# Tuning a nanobody against a bacterial mRNA interferase

The target is a bacterial mRNA interferase, a type of toxin that cleaves messenger RNA. The nanobody's site combines a partly hydrophobic strand surface with two neighboring loops. All structures and binding outcomes here are computed predictions rather than measurements.

Target sequence: MKSKTGIVTPLLRGDVYLVNLDPIVGKEIGKARPAVIIQNDIGNKFSPVTIIAPISSIKEITKPLPIMIHLQKGEGGLKEESFVDCGQIRTIDKEQRLITKFGSLDREKMFDVDKAIKISLALR

Starting nanobody: EVQLVESGGGLVQPGRSLTLSCAASGFTISNYFMGWYRQAPGKQRELVAAIIIDKITYADSVKGRFTISRDNAKNSIYLQMNSLRPEDTALYYCAARDVPRFESYWGQGTQVTVSS

Here is the predicted structure of the unmutated complex.
């Protein structure tokens, strides 16, 4: 399989990556966290940037919002329950900030994410 | 049980060097985010250096002076600190993250004091 040297594994919508989100000041260990790719695949292939929604542990969420999509253990290659936070959408540099792929969300889960994005951005 | 134990701190004069060590037990370090943080009195804890899978990152304030390394056989990471300055004075913590499990682990810290 190809290495992180910038060769070959296509970046696809629905992929879950470890992403470096510096600069963040605070108590978190590391500035890296999981995120799902939400940019279309033409952009993912040809743009120097992509668009992500970060994923937070269920332990960090006190009141889940309709724009937060629940992930069960195992989804996206993650080992514990979590939420995709479609209220924290961010554009990031692919080369500087994408670190490694954990897995991908399936089509049904991405349908839920799409609905949350529409709510978050007031789209019909 | 996951444990991280730091050692190697102390009082040193400016311009001198120290090597910090962090021994891990209860997990294999090569599968995790591993790093060094520091906290000076009255300041927030900040990242100093990290190994994330196979990528190394340094805070700008330490680039060229500090080097993080990993010894998988000893399940340990190290921080070589050269050309120490008084502003490097802080409690230094070893840290690990299991990102797929959303788990974070901290050591107890080792004090580094850089003073004349």
């Amino acid at each position: 399989m190809k290495s992180k040297t910038g060769i070959v594994t296509p970046l696809l919508r629905g992929d879950v990556y470890l992403v470096n989100l510096d600069p963040i000041v605070g108590k978190e260990i590391g500035k890296a966290r999981p995120a799902v790719i939400i940019q279309n695949d033409i952009g993912n292939k040809f743009s120097p940037v992509t668009i992500i929604a970060p994923i937070s542990s269920i332990k960090e969420i006190t009141k889940p919002l309709p724009i937060m999509i629940h992930l069960q253990k195992g989804e996206g290659g993650l080992k514990e329950e979590s939420f995709v936070d479609c209220g924290q959408i961010r554009t990031i540099d692919k080369e500087q900030r994408l670190i490694t792929k954990f897995g991908s969300l399936d089509r049904e889960k991405m349908f839920d994410v799409d609905k949350a994005i529409k709510i978050s951005l007031a789209l019909r | 049980e996951v444990q991280l134990v730091e050692s190697g701190g102390g009082l040193v004069q400016p311009g001198r060097s120290l090597t910090l060590s962090c021994a891990a037990s209860g997990f294999t370090i090569s599968n995790y985010f591993m790093g060094w943080y520091r906290q000076a009195p009255g300041k927030q804890r900040e990242l100093v250096a990290a190994i994330i899978i196979d990528k190394i990152t340094y805070a700008d304030s330490v680039k060229g002076r500090f080097t993080i390394s990993r010894d998988n056989a000893k399940n340990s990471i190290y921080l070589q600190m050269n050309s120490l300055r008084p502003e490097d004075t802080a409690l230094y913590y070893c840290a690990a993250r299991d990102v797929p499990r959303f788990e974070s682990y901290w050591g107890q810290g080792t004090q580094v004091t850089v003073s004349s």

Numbering runs sequentially along each chain, without an antibody scheme. At the start, the binder's CDR1, CDR3 and framework gather around target I29 in one loop. CDR3 also crosses the strands to the other loop at target K79, while CDR2 meets target I99 and T100. Each design is compared with the incumbent, the best one so far.

## Design 1: R97K/P100R

In CDR3, R97 lies against target I29 and hydrogen-bonds to the A32 backbone. Binder P100 touches target L78, K79 and F102 and pairs its backbone with K79 and E80. The prediction flags R97K/P100R as a possible affinity gain, and both mutations carry forward.

K97 bonds to the backbone of target G30 and A32, and R100 to that of G77. Flexible hydrogen-bond donors plausibly suit these loops, though neither mutation can be credited alone.

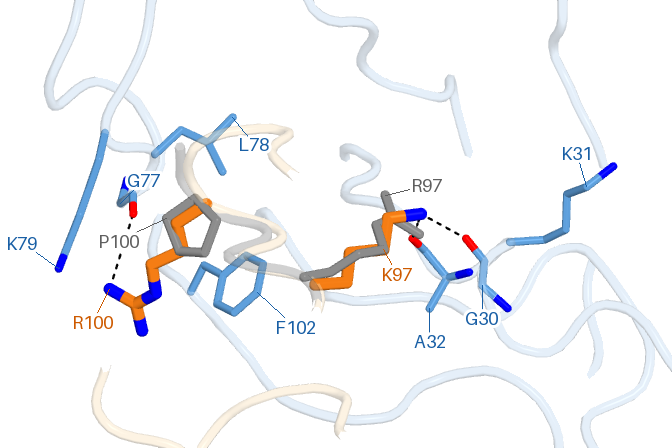
R97K/P100R near target G30, A32, G77 and K79, with old side chains gray, new ones orange and target residues blue. Each close-up shows one of several predicted models, with close polar atoms joined by dashes; the description keeps to bonds found in a majority of the models.

## Design 2: F33M/R100W

F33 in CDR1 rests on target I29, while binder R100 reaches target G77, K79 and F102. Within the binder, F33M/R100W sharply decreases predicted affinity.

No reliable pose emerges, so contacts cannot tell us which mutation is responsible.

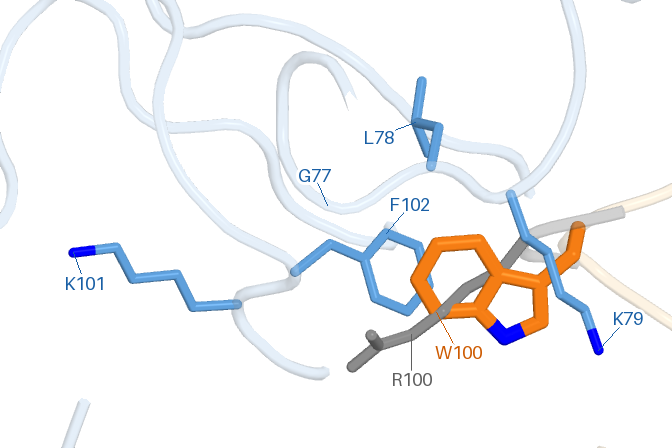
R100W beside target G77, K79 and F102.

## Design 3: N31D

N31 in CDR1 has no persistent contact with the target. If the binder carries N31D, it is expected to bind about as strongly, so the incumbent stays.

Aspartate finds no partner either, which probably explains why the added charge is tolerated.

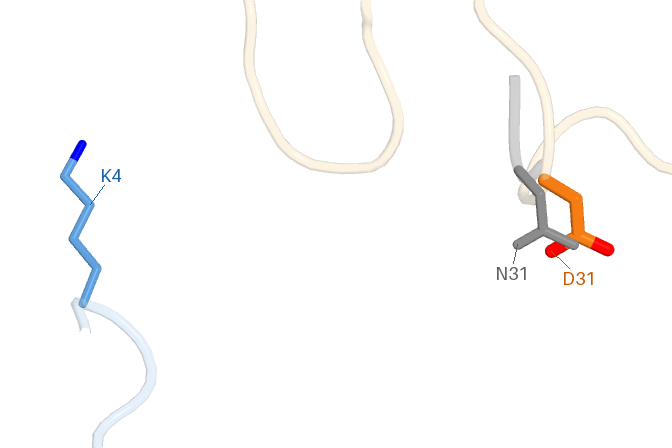
N31D with target K4.

## Design 4: R100S/F102M

Binder R100 holds the target's K79 loop, and binder F102 sits among target P34, I55, S56, S57, L78 and S82. Applied to the incumbent, R100S/F102M strongly disfavors modelled binding.

The binder cannot be placed with confidence. Losing arginine's reach, the aromatic ring, or both could be the cause.

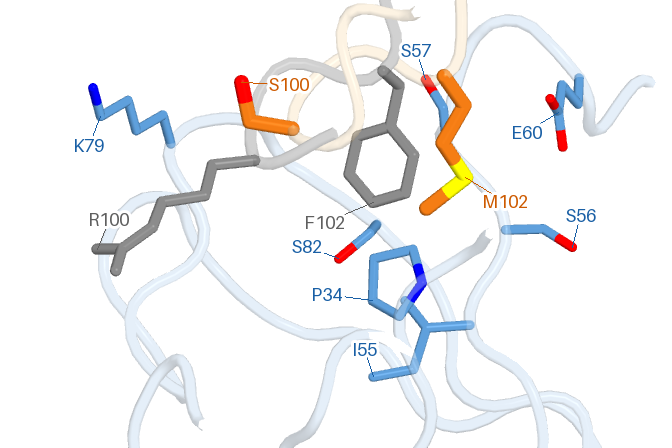
R100S/F102M with target P34, I55, K79 and S82.

## Design 5: F33G/R101K

Binder F33 covers target I29. R101 in CDR3 forms a salt bridge with target E80, close to the like charge of K79. F33G/R101K is flagged for a possible loss of predicted affinity.

G33 only grazes target I29, and K101 still touches target K79 and E80 but lacks the salt bridge. Either loss might matter.

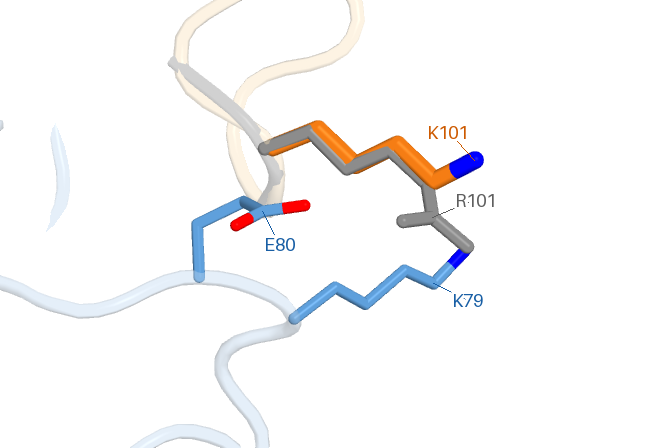
R101K beside target K79 and E80.

## Design 6: K55S/R100V

K55 in CDR2 brushes target E95 and Q96, while binder R100 bonds to target G77 and K79. The K55S/R100V change greatly decreases computed affinity.

There is no dependable pose to inspect. Valine's side chain cannot donate a hydrogen bond, which makes it a suspect, but K55S is not ruled out.

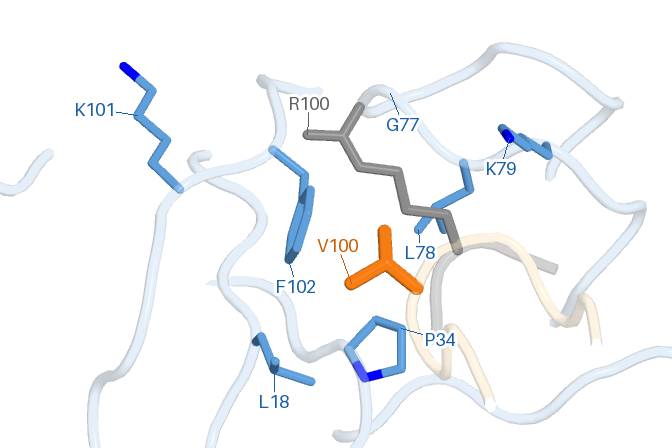
R100V with target G77, K79 and F102.

## Design 7: F102E

Binder F102 occupies the patch around target P34, I55 and S82. With F102E, the nanobody is predicted to bind far less strongly.

No convincing pose remains, and here a single mutation is responsible. Burying a carboxylate where the ring sat would probably cost hydration as well as nonpolar packing.

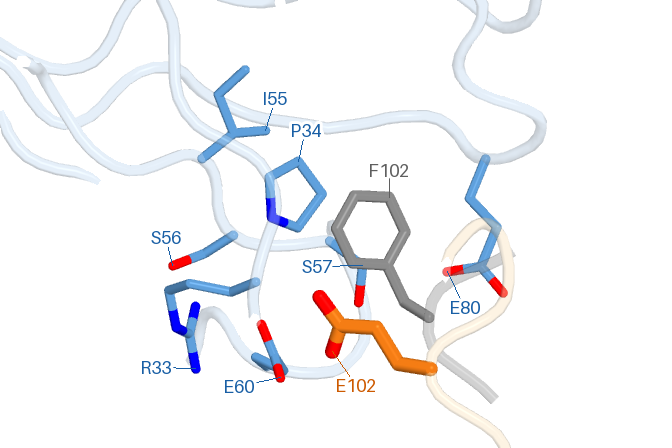
F102E with target P34, I55, S56 and S57.

## Design 8: N31D/V99F

Binder N31 has no stable partner, while V99 in CDR3 touches target L18, R33, P34 and F102. Applied to the incumbent, N31D/V99F favors predicted binding, and both mutations are kept.

F99 lies against target L18, A32 and F102, and binder R100 gains a backbone bond to target E80. D31 stays unengaged and was neutral alone, so the gain probably comes from the larger ring covering this hydrophobic surface.

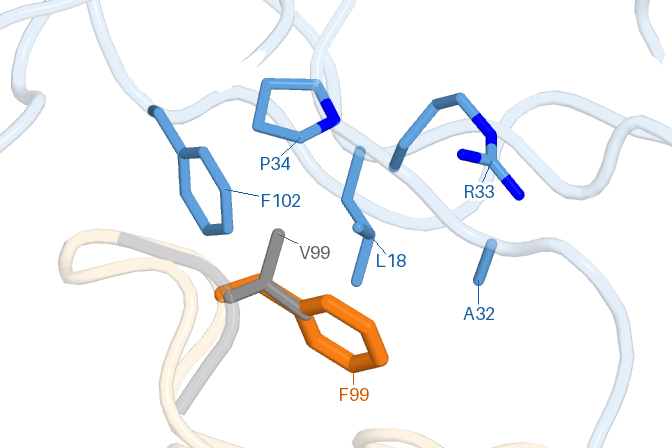
V99F among target L18, A32, P34 and F102.

## Design 9: I52L

I52 in CDR2 contacts target I29 and I99. The prediction flags a possible affinity gain for I52L, which joins the incumbent.

Leucine keeps both partners. Binder F33 and F99 now touch target G30, while the backbone bond to target E80 disappears. Moving the side-chain branch may let the neighbors settle more snugly against the loop.

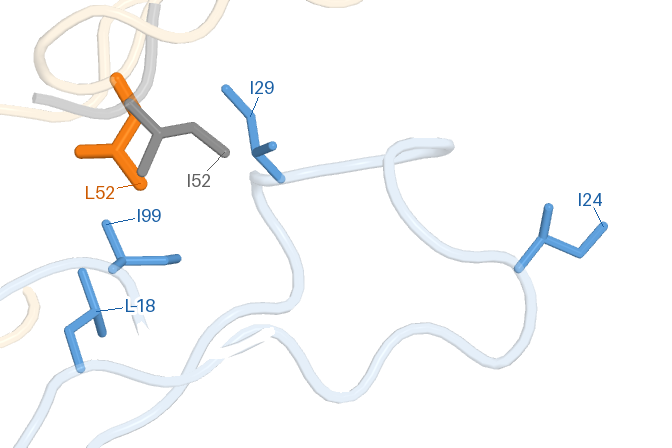
I52L with target L18, I24, I29 and I99.

## Design 10: R100G/R101P

Binder R100 now bonds to the backbone of target G77, K79 and F102, and R101 lies along target K79 and E80. Within the binder, R100G/R101P causes a large drop in predicted affinity.

The pose is uncertain. Both arginines are gone, and a flexible glycine beside a constrained proline may also reshape CDR3.

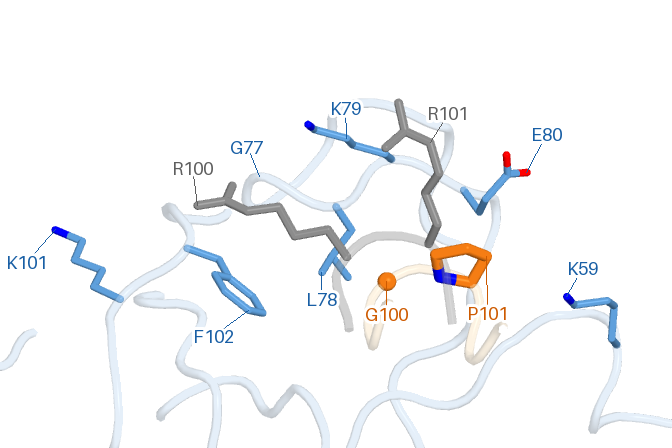
R100G/R101P laid onto the earlier design's pose, near target G77, K79, E80 and F102.

## Design 11: F33H/I51S

Binder F33 rests on target I29 and G30, while I51 in CDR2 only skims I29. If edited by F33H/I51S, the binder is expected to bind less strongly.

Neither new residue holds a contact. Binder A50 also leaves target I29, and K97 and F99 let go of target G30. The more polar pair seems to loosen the hold on this loop.

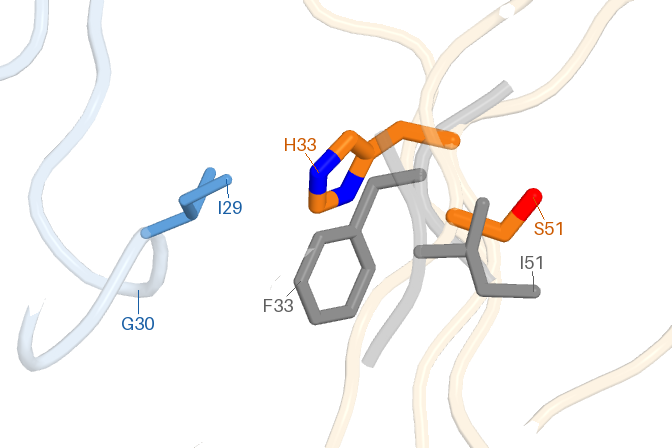
F33H/I51S near target I29 and G30.

## Design 12: T57S/R100W

T57 in CDR2 touches target I29, and binder R100 bridges target G77, K79 and F102. Applied to the incumbent, T57S/R100W heavily disfavors computed binding.

W100 preserves the packing and the backbone pairing with target K79, but loses the hydrogen bonds to target G77 and F102. S57 makes only glancing contact with target G26 and I29. Bulk apparently cannot replace those bonds, though threonine's missing methyl may contribute.

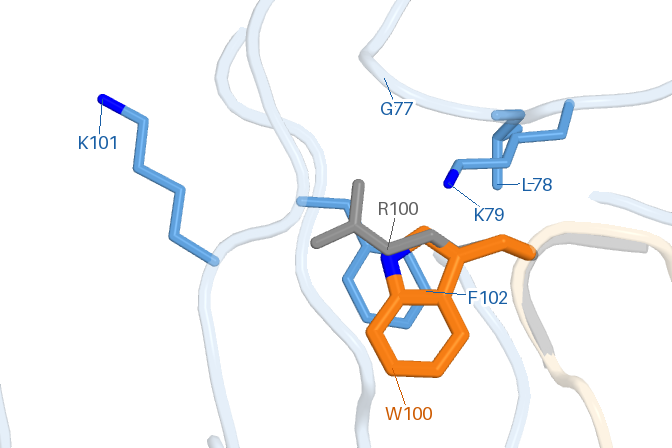
R100W with target G77, L78, K79 and F102.

## Design 13: R100Y

Binder R100, with its bonds to target G77, K79 and F102, is now mutated alone. R100Y draws a flag for a possible loss of predicted affinity.

Like tryptophan, tyrosine lies against target K79 and F102 and keeps the main-chain bond to K79, but makes neither of the others. This suggests that arginine's value lies in its guanidinium group reaching the target backbone.

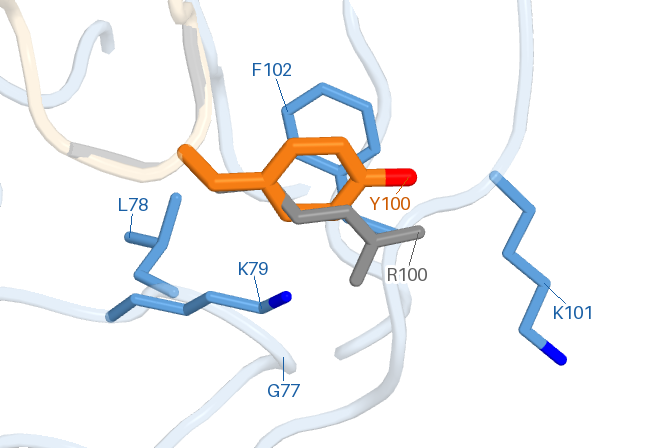
R100Y beside target G77, K79 and F102.

## Design 14: F33R

The binder's F33 ring sits over target I29 and G30. The F33R change leaves modelled affinity about the same and is not adopted.

Arginine just reaches target A32, and binder L47, A50 and K97 lose contacts with target E28, I29 and G30, respectively. The contacts do not explain why this costs so little, but the ring is evidently replaceable.

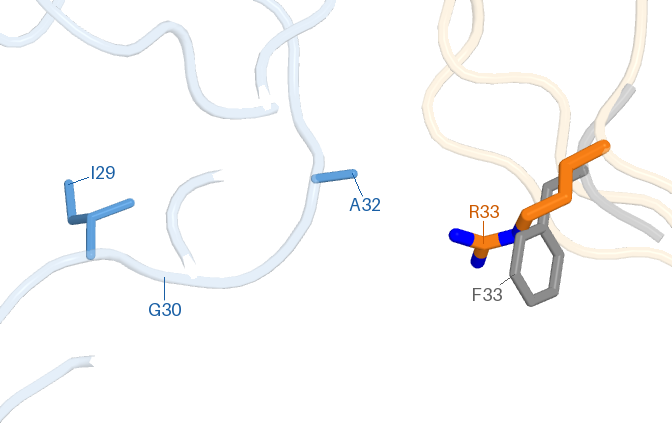
F33R near target I29, G30 and A32.

## Design 15: I51E/F102V

Binder I51 grazes target I29, while binder F102 fills the patch around target P34 and I55. With I51E/F102V, the nanobody is predicted to bind much less strongly.

No trustworthy pose results. Valine may be too small to stand in for the ring, and the new charge could also disturb CDR2.

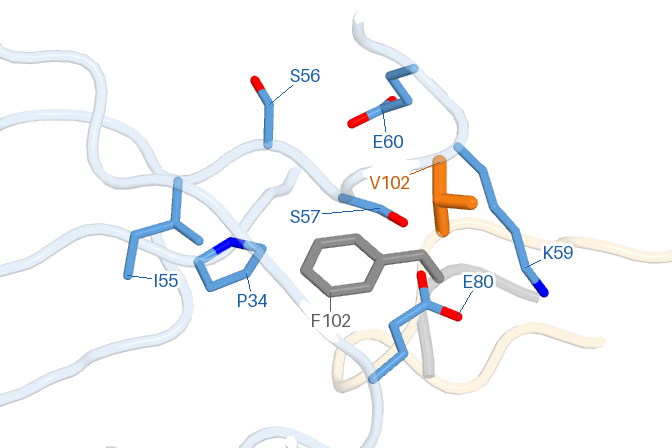
F102V with target P34, I55, S56 and S57.

## Design 16: Y32L

Y32 in CDR1 makes no lasting contact with the target. Applied to the incumbent, Y32L is binding-neutral in the prediction and is not carried forward.

Leucine is equally unengaged, as one would expect for a position outside the interface.

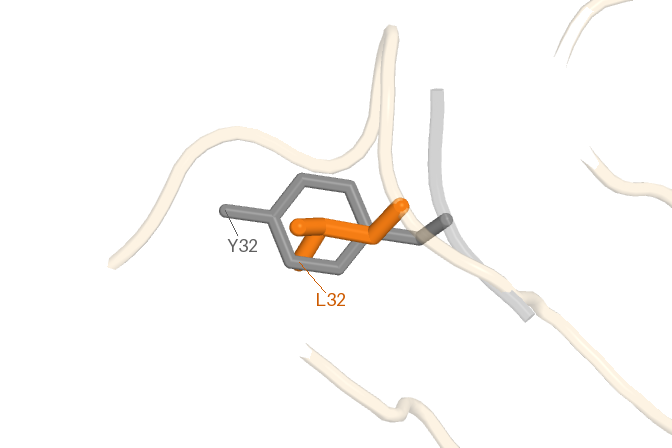
Y32L, with no target residue close enough to draw.

## Design 17: K55R/F99V

Binder K55 now brushes target I29, and F99 covers target L18, G30, A32 and F102. The prediction flags K55R/F99V as a possible affinity loss.

The pose shifts. R55 bonds to the backbone of target E95, Q96 and L98, V99 resumes its earlier contacts, and the hold on the target's I29 loop rearranges. The new bonds apparently do not make up for the lost ring and altered fit, consistent with design 8.

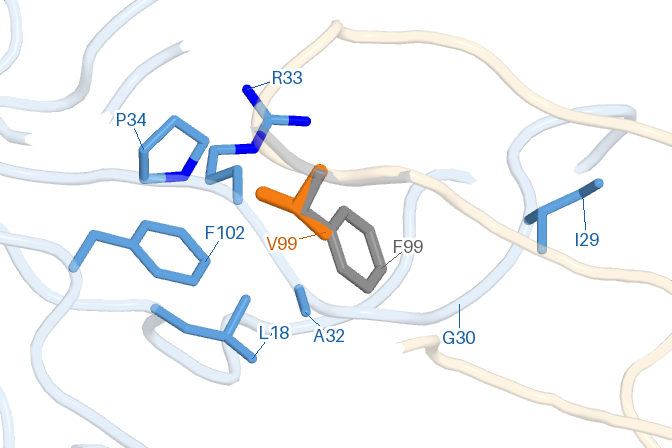
F99V among target L18, G30, A32, P34 and F102.

## Design 18: F33S/A50G

Binder F33 contacts target I29 and G30, and A50 in CDR2 also meets I29. Within the binder, F33S/A50G decreases predicted affinity.

Neither smaller residue stays in contact, and binder F99 loses target G30. Trimming both probably removes too much nonpolar surface from around the loop.

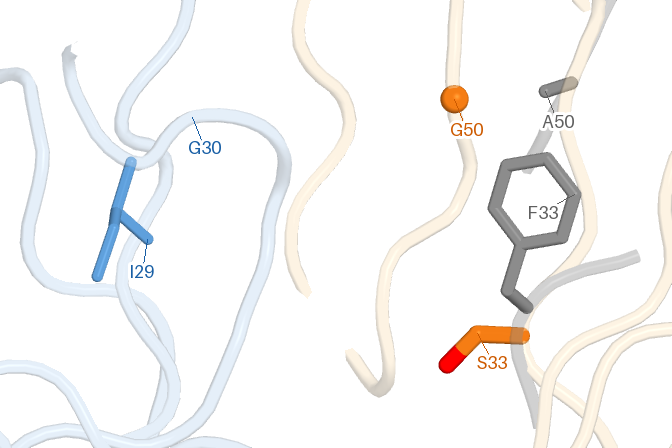
F33S/A50G beside target I29 and G30.

## Design 19: F99S/F102H

Binder F99 lies on target L18, G30, A32 and F102, and the binder's own F102 on the patch around target P34 and I55. If edited by F99S/F102H, the binder is expected to bind far less strongly.

S99 retains only target F102. H102 stays in its patch and hydrogen-bonds to target S82. Reduced hydrophobic burial is the likely cost, though it cannot be divided between the mutations.

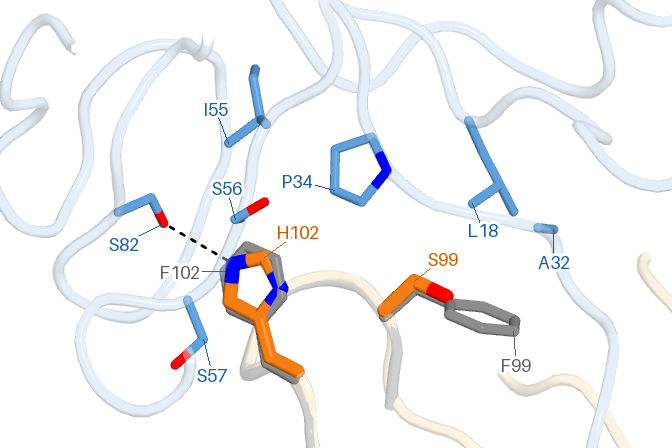
F99S/F102H with target L18, P34, I55 and S82.

## The final design and what the target wants

The best design is design 9, carrying N31D/I52L/R97K/V99F/P100R. Its predicted binding is far better than the starting nanobody's, with moderate confidence in the interface.

Final nanobody: EVQLVESGGGLVQPGRSLTLSCAASGFTISDYFMGWYRQAPGKQRELVAAILIDKITYADSVKGRFTISRDNAKNSIYLQMNSLRPEDTALYYCAAKDFRRFESYWGQGTQVTVSS

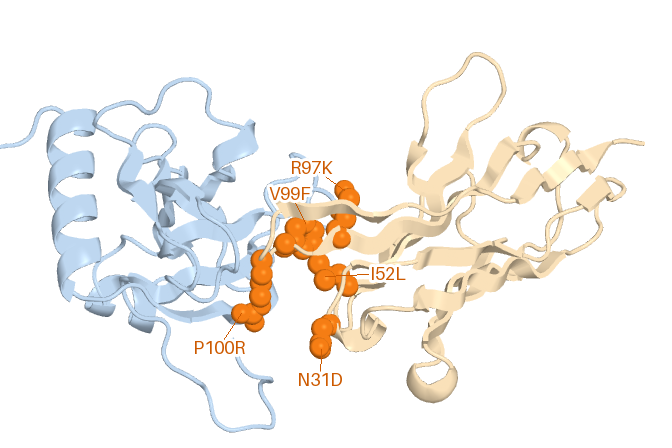
The final complex, with the target pale blue, the binder pale orange and side chains that differ from the start as orange spheres.

The predictions favor an interface carried by CDR3. They prefer phenylalanine at binder position 99, over target L18 and F102, and another at 102, against target P34, I55 and nearby serines. Between the rings they favor arginine at 100, donating hydrogen bonds to the target backbone.

Around target I29 and G30, they favor close nonpolar packing, with leucine preferred to isoleucine at binder position 52. Binder F33, A50 and T57 complete that surface, although they are implicated only by paired mutations and arginine is tolerated at 33. Binder K97 bonds to target G30, and D60 and E103 form salt bridges with target K27 and K59, but none is tested alone. Binder positions 31 and 32 accept the substitutions tried.

The changes to avoid, by these predictions, are smaller or more polar residues at 99 and 102, particularly a negative charge at 102, replacement of R100, and stripping away several side chains around target I29 at once.